# Designing a minibinder for UPF0102 protein LAN18_03290

The target is UPF0102 protein LAN18_03290 from Acidobacteriota, or possibly one domain of it. Every structure here, and every gain, loss or tie, is a computational estimate rather than a measurement.

Target sequence: MPIFARIMFGLVDWAARKGLTDSTAPPARETAKQRARRTGVRGETYAYWYLRRQGYVMVARNFTYRGMKGEIDLVGYDGATIAFVEVKTRTTAGGAFGSPEEAVTYEKQEHLSRMARQFLREYRVGGASFRFDVLAIEAPPGQRPVVRLHKGAFAA

Starting design: MKDLTVEELLEEVREEFPNLDKDNEEDAEKLLKFLFKKMKENPNIDIIDLMGVFSEAVGGEEDYEDEQEAFEEGTELVEKILEELQ

Co-folded model of the target and the binder:
């Protein structure tokens, strides 16, 4: 097994158990918008290795299709089912604002469904069932990430 | 000035490890130690940021071999590295 995979799995396990920082101080020069964007992009990497540890066989990251805006964050097999995974990351612990599990809007669901159909066509995945998952990550500064996986969070 | 961004950290990694060999255990361990030290020095960098930078700098192919062994070995490896940094 490659050293890279061993390290990434170990980091997922470590993050689930301990966390490596005790800092509660936010970056002084980073706006909330910049932090939200940064956290969203990096949360995808954590989600990828988290899903692999959960037994998903990952087949695509950041799937895009020309002529369509946006991307599908992650695509993987959960057994025989193709899961199209939306990763949602928040840096605030619950209470003050909405949960990272906040529903994917109807407009976003329609968009993801259209992109999923393009993926299914392009990769010729004919007999497989598919679904949409949401992986919610709360990663407050200085705290352990909290991960919630919602299988089949919405229907196509 | 002291608020290191993830992009700046990735640049520092590329400068410190210009010939990183993703399949070399010593290189990967050195990078991980470097990143843990940066996280300790920069409270705004968390474990998710570290994983993102590590993954971007190293990259990797998907591996469908016995991942159960990798789960167990990975946990031990990260704990060992963290002990060496204490």
């Amino acid at each position: 097994m490659p050293i890279f995979a061993r390290i990434m799995f170990g980091l997922v396990d470590w993050a689930a158990r301990k966390g490596l920082t005790d800092s509660t101080a936010p970056p002084a020069r980073e706006t909330a918008k910049q932090r939200a964007r940064r956290t969203g992009v990096r949360g995808e990497t954590y989600a990828y290795w988290y899903l692999r540890r959960q037994g998903y066989v990952m087949v695509a990251r950041n799937f895009t299709y020309r002529g369509m805006k946006g991307e599908i964050d992650l695509v993987g097999y959960d057994g025989a089912t193709i899961a199209f995974v939306e990763v949602k990351t928040r840096t605030t612990a619950g209470g003050a604002f909405g949960s990272p599990e906040e529903a994917v809007t109807y407009e976003k669901q329609e968009h993801l469904s259209r992109m999923a159909r393009q993926f299914l066509r392009e990769y010729r995945v004919g007999g497989a069932s598919f679904r949409f998952d949401v992986l919610a990550i709360e990663a407050p500064p200085g705290q352990r990430p909290v991960v919630r996986l919602h299988k089949g969070a919405f229907a196509a | 000035m002291k608020d290191l961004t993830v992009e700046e950290l990735l640049e520092e990694v590329r400068e410190e490890f210009p010939n990183l060999d993703k399949d070399n255990e010593e290189d990967a361990e050195k990078l991980l130690k470097f990143l843990f030290k940066k996280m300790k020095e920069n409270p705004n960098i968390d474990i998710i940021d570290l994983m993102g930078v590590f993954s971007e700098a190293v990259g990797g192919e998907e591996d469908y071999e016995d991942e159960q062994e990798a789960f167990e070995e990975g946990t031990e490896l990260v704990e060992k590295i963290l002990e060496e940094l204490q």

The 86-residue binder lies along the target's N-terminal helix. Binder L32, F36, M51 and F54 cover a hydrophobic face formed by target F4, I7, M8 and L11, while binder V78 and L82 meet target W14. Around this core, binder D49, E67, E73 and E79 pair with target arginines.

Each mutant is compared with the baseline, the best design so far. All mutations are in the binder.

## P to Q at position 43

In which direction does this mutation push binding?

Prediction: Neither way, so the baseline stays.

The loop proline only grazes target S23, and glutamine brushes D22, S23 and T24 just as lightly. Elsewhere, binder Y64 loses a hydrogen bond to the backbone of target M58, at no evident cost.

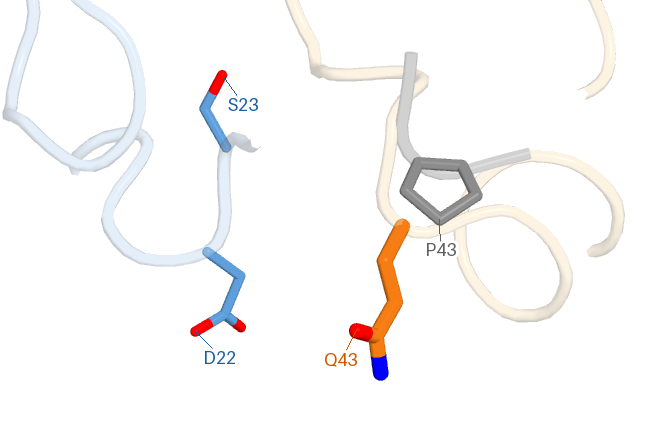
P to Q at position 43, with the old side chain gray, the new one orange, and target D22 and S23 blue. Each close-up shows one of several predicted models, with close polar atoms joined by dashes; the text counts only contacts that most of the models share.

## M to Y at position 39, E to K at 73, V to F at 78 and L to K at 82

Would this mutant hurt the binder's grip?

Prediction: Yes, it would weaken binding, and it is dropped.

In the baseline, M39 has no consistent target contact, E73 forms a salt bridge with target R6, V78 rests against target G10, L11 and W14, and L82 also meets W14. The mutant cannot be placed reliably. Charge repulsion at 73, crowding at 78 or lost hydrophobic contact at 82 could each contribute.

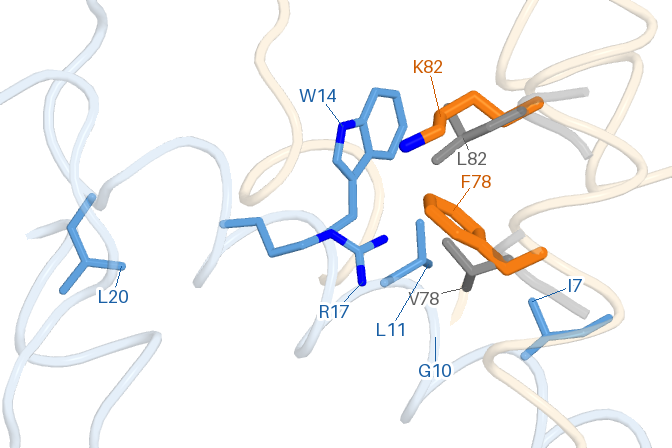
V to F at position 78 and L to K at 82, with target I7, G10, L11, W14, R17 and L20.

## E to I at position 12

Does this mutant enhance binding?

Prediction: Yes, it does, and it becomes the baseline.

Neither side chain at this helix 1 position holds a contact with the target. Elsewhere, binder E61 gains a salt bridge with target R61, and binder Y64 moves from target V57 and M58 to P2. The effect is presumably indirect, and the contacts do not reveal its cause.

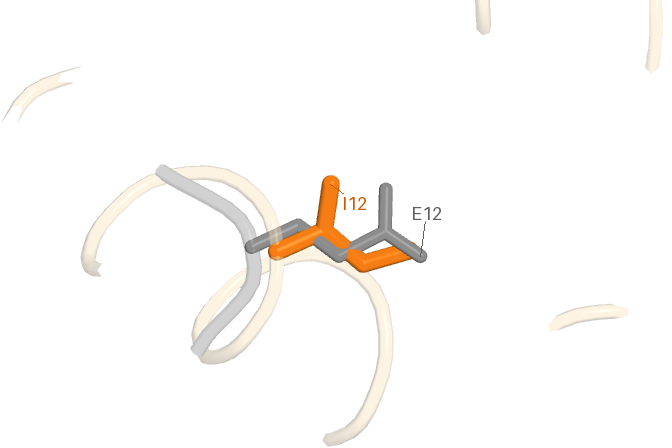
E to I at position 12, with no target residue near enough to draw.

## I to V at position 47

What is the call on this mutation: keep, cut or indifferent?

Prediction: Cut, because binding worsens.

The isoleucine, in helix 3, nestles against target W14, A15 and P145. Valine is one carbon shorter and may fill that space less well in this design, but the mutant's position is too uncertain to tell.

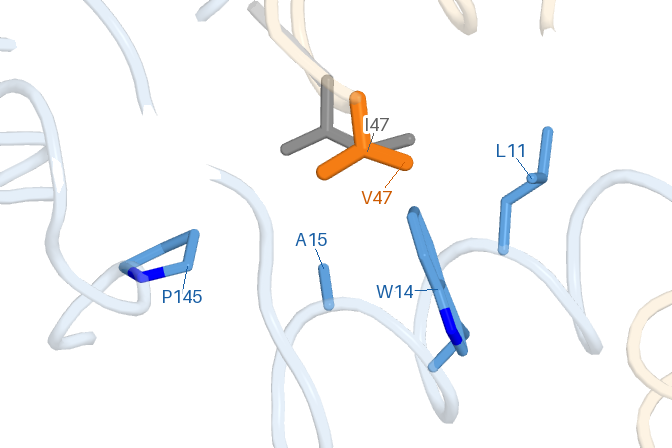
I to V at position 47, with target L11, W14, A15 and P145.

## E to G at position 73

Is this mutant worse at binding than the baseline?

Prediction: Yes, worse, so the glutamate stays.

E73, in helix 4, touches target M1 and pairs with target R6. No dependable binding mode emerges with glycine. Removing the side chain probably sacrifices these contacts, and glycine also tends to destabilize helices.

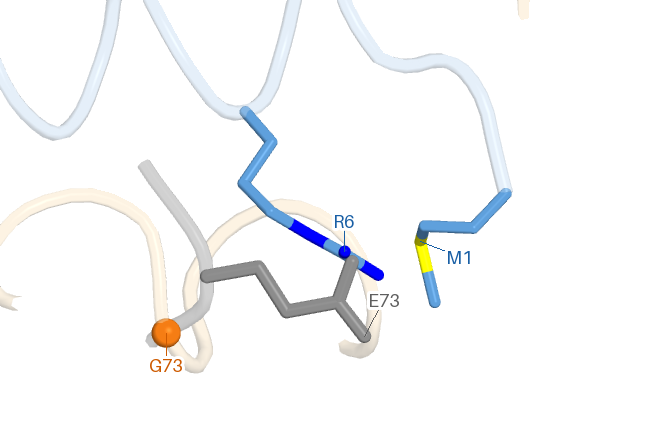
E to G at position 73, with target M1 and R6.

## F to Y at position 54

After this mutation, how well does the binder bind?

Prediction: Probably less well than before, and the baseline stands.

F54, in helix 3, sits among target F4, I7 and M8. Tyrosine adds length and a polar hydroxyl, which may suit this oily patch poorly. That is an inference, since the mutant's placement is unresolved.

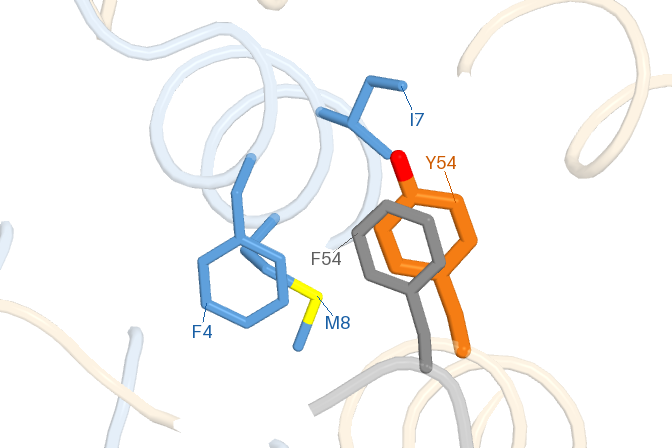
F to Y at position 54, with target F4, I7 and M8.

## V to W at position 6, D to Y at 21, E to W at 61 and L to K at 82

Which way do these mutations push binding?

Prediction: Sharply downward, so none is kept.

Beforehand, binder V6 touches target R38, D21 skims target F4, E61 lies against target Y48 and pairs with R61, and L82 meets target W14. The mutant yields no trustworthy complex. It adds three bulky rings and removes a salt-bridging acid, but no single mutation can be blamed.

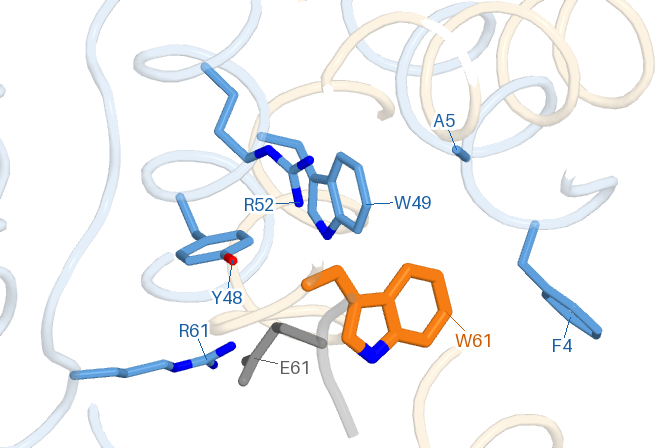
E to W at position 61, overlaid on the earlier design's pose, with target F4, A5, Y48, W49, R52 and R61.

## F to W at position 54

Would this mutant hurt the binder's hold on the target?

Prediction: Yes, it would loosen it, and phenylalanine stays.

As with tyrosine, the model settles on no clear arrangement. Both replacements are larger than phenylalanine and carry a polar group, suggesting that the patch at target F4, I7 and M8 has little tolerance for extra bulk or polarity.

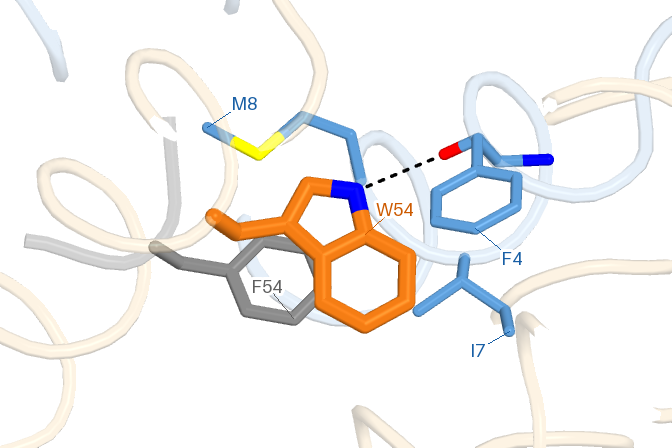
F to W at position 54, with target F4, I7 and M8.

## E to L at position 69

Does this mutant enhance binding?

Prediction: No, it reduces binding and is set aside.

E69, in helix 4, touches only target M1, and the leucine mutant has no reliable fit. Leucine would seem a reasonable neighbor for methionine, so the contacts leave this loss unexplained.

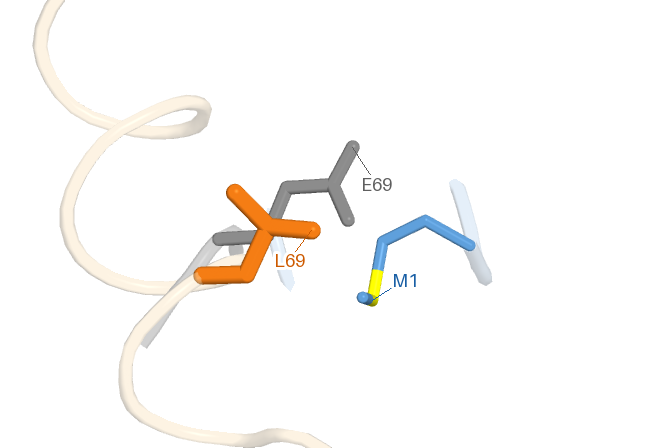
E to L at position 69, with target M1.

## V to F at position 6

Keep, cut or indifferent?

Prediction: Keep. Binding improves greatly, making this the baseline.

Valine, in helix 1, contacts only target R38, whereas phenylalanine also reaches V41. Its ring plausibly covers more of the arginine's long side chain and the nonpolar surface beside it.

The binder also shifts. Its D3 makes a backbone hydrogen bond to target R29, and its T5 settles against target P27 and R29, while contacts with target M8, R61 and P145 are lost. The gain may reflect this reseating as well as the ring itself.

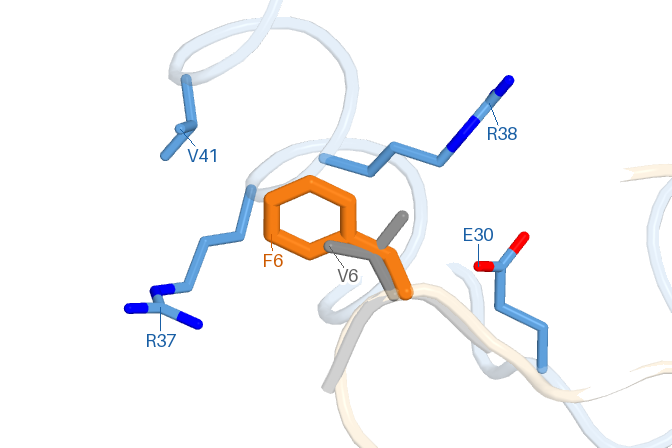
V to F at position 6, with target E30, R37, R38 and V41.

## D to I at position 3

Does this mutant bind worse than the baseline?

Prediction: No, they are comparable, and aspartate remains.

The hydrogen bond to target R29 uses this loop residue's backbone, so it survives. Isoleucine adds contact with target P27, but binder K2 comes close to the like-charged R29, perhaps offsetting any benefit.

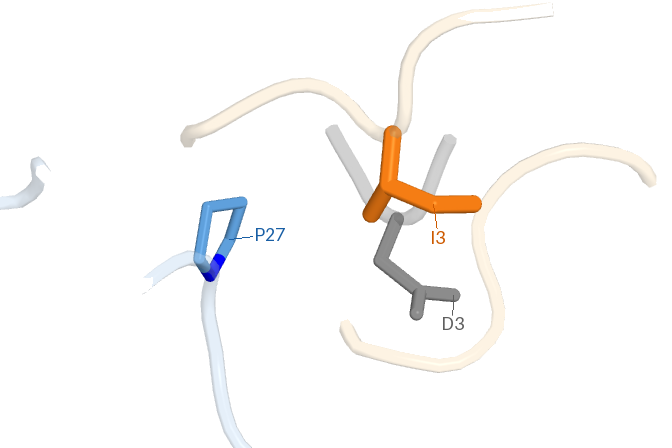
D to I at position 3, with target P27.

## N to D at position 24, I to V at 47, F to V at 54 and Q to E at 68

After these mutations, how well does the binder bind?

Prediction: Probably better than before, and all four enter the baseline.

Loop position 24 still only brushes target I3. Binder V47 keeps the isoleucine's contacts with target L11, W14 and A15, and V54 reaches target M8 as well as F4 and I7. In helix 4, E68 forms a salt bridge with target R53, where glutamine had no lasting contact.

Elsewhere, binder K22 gains a backbone hydrogen bond with target I3, while binder L50 and V78 leave target L11. No one mutation can take the credit. Valine at 47 is unfavorable alone in an earlier baseline, so its effect may depend on its surroundings.

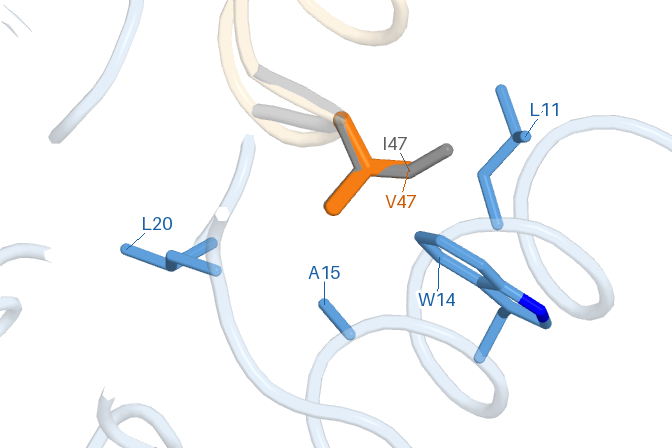
I to V at position 47, with target L11, W14, A15 and L20.

## D to E at position 63

In which direction does this mutation move binding?

Prediction: It stays put, as does the baseline.

The loop aspartate scarcely reaches target R52. Glutamate makes a backbone hydrogen bond to it and touches target P2, while binder M51 loses contact with target T45. These small changes may cancel.

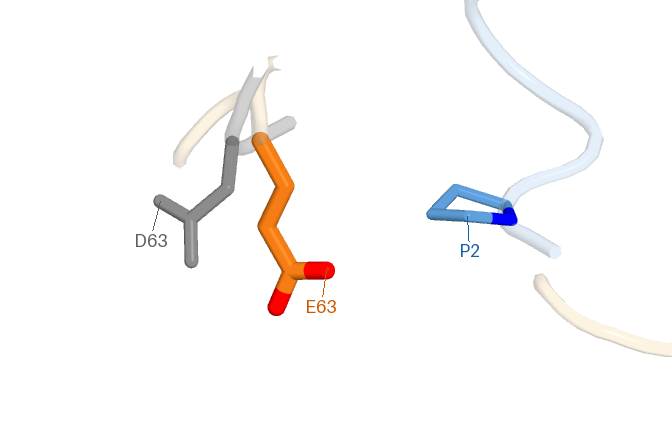
D to E at position 63, with target P2.

## I to V at position 81

Would this mutant hurt the binder's grip?

Prediction: No, binding should hold steady, and the baseline is unchanged.

Neither residue at this helix 4 position makes sustained contact with the target, which probably explains why trimming it matters little.

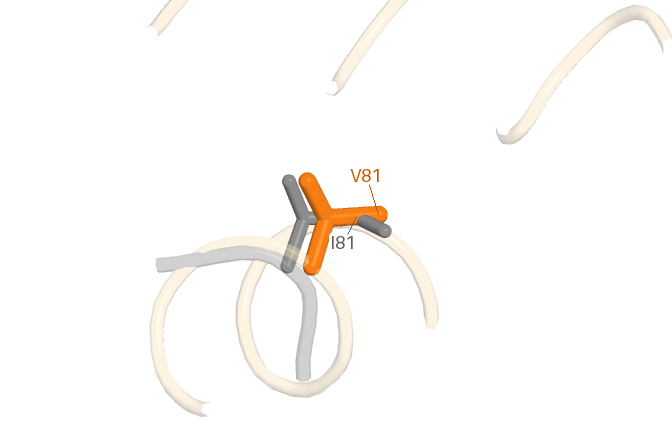
I to V at position 81, with no target residue within drawing range.

## E to Q at position 73

Does this mutant enhance binding?

Prediction: No, binding is about the same, so glutamate is retained.

Glutamine still lies against target R6, replacing the salt bridge with a hydrogen bond. Together with the glycine result, this suggests that a helix-friendly side chain able to engage R6 matters more than the charge.

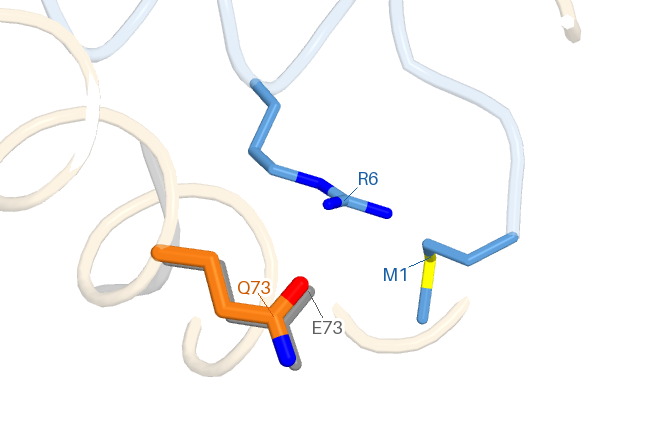
E to Q at position 73, with target M1 and R6.

## The resulting design

The best design carries V to F at position 6, E to I at 12, N to D at 24, I to V at 47, F to V at 54 and Q to E at 68. It is predicted to bind far better than the starting design, with a confidently modelled interface.

Final design: MKDLTFEELLEIVREEFPNLDKDDEEDAEKLLKFLFKKMKENPNIDVIDLMGVVSEAVGGEEDYEDEEEAFEEGTELVEKILEELQ

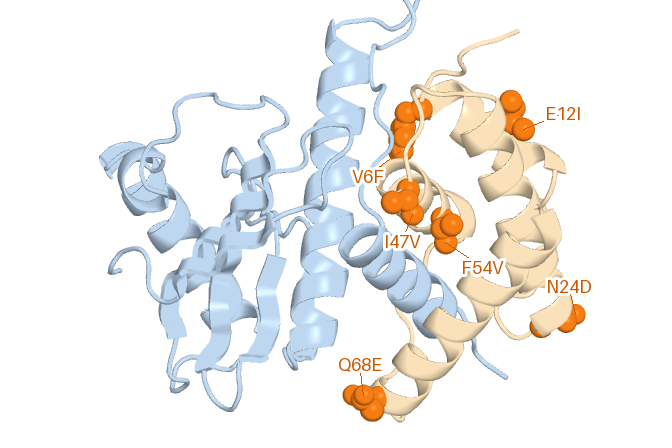
The final complex, with the target pale blue, the binder pale orange and side chains that differ from the start as orange spheres.

## What this target wants from a binder

The predictions favor a hydrophobic core along the target's N-terminal helix. Binder L32, F36, V47, M51 and V54 cover target F4, I7, M8, L11 and A15, while binder V78 and L82 meet target W14. Phenylalanine at binder position 6, against target R38 and V41, gives the largest predicted gain from a single mutation. Isoleucine at 12 is also favored, despite making no steady contact.

Around the core, the modelled interface pairs acids with target arginines: binder D49 with R38 and R42, E67 with R52, E68 with R53, E79 with R17, and E73 with R6, where glutamine serves about as well.

The predictions argue against tyrosine or tryptophan at binder position 54, glycine at 73 and leucine at 69, and they support valine at 47 only alongside other mutations. Positions 3, 43, 63 and 81 appear tolerant of the substitutions tried.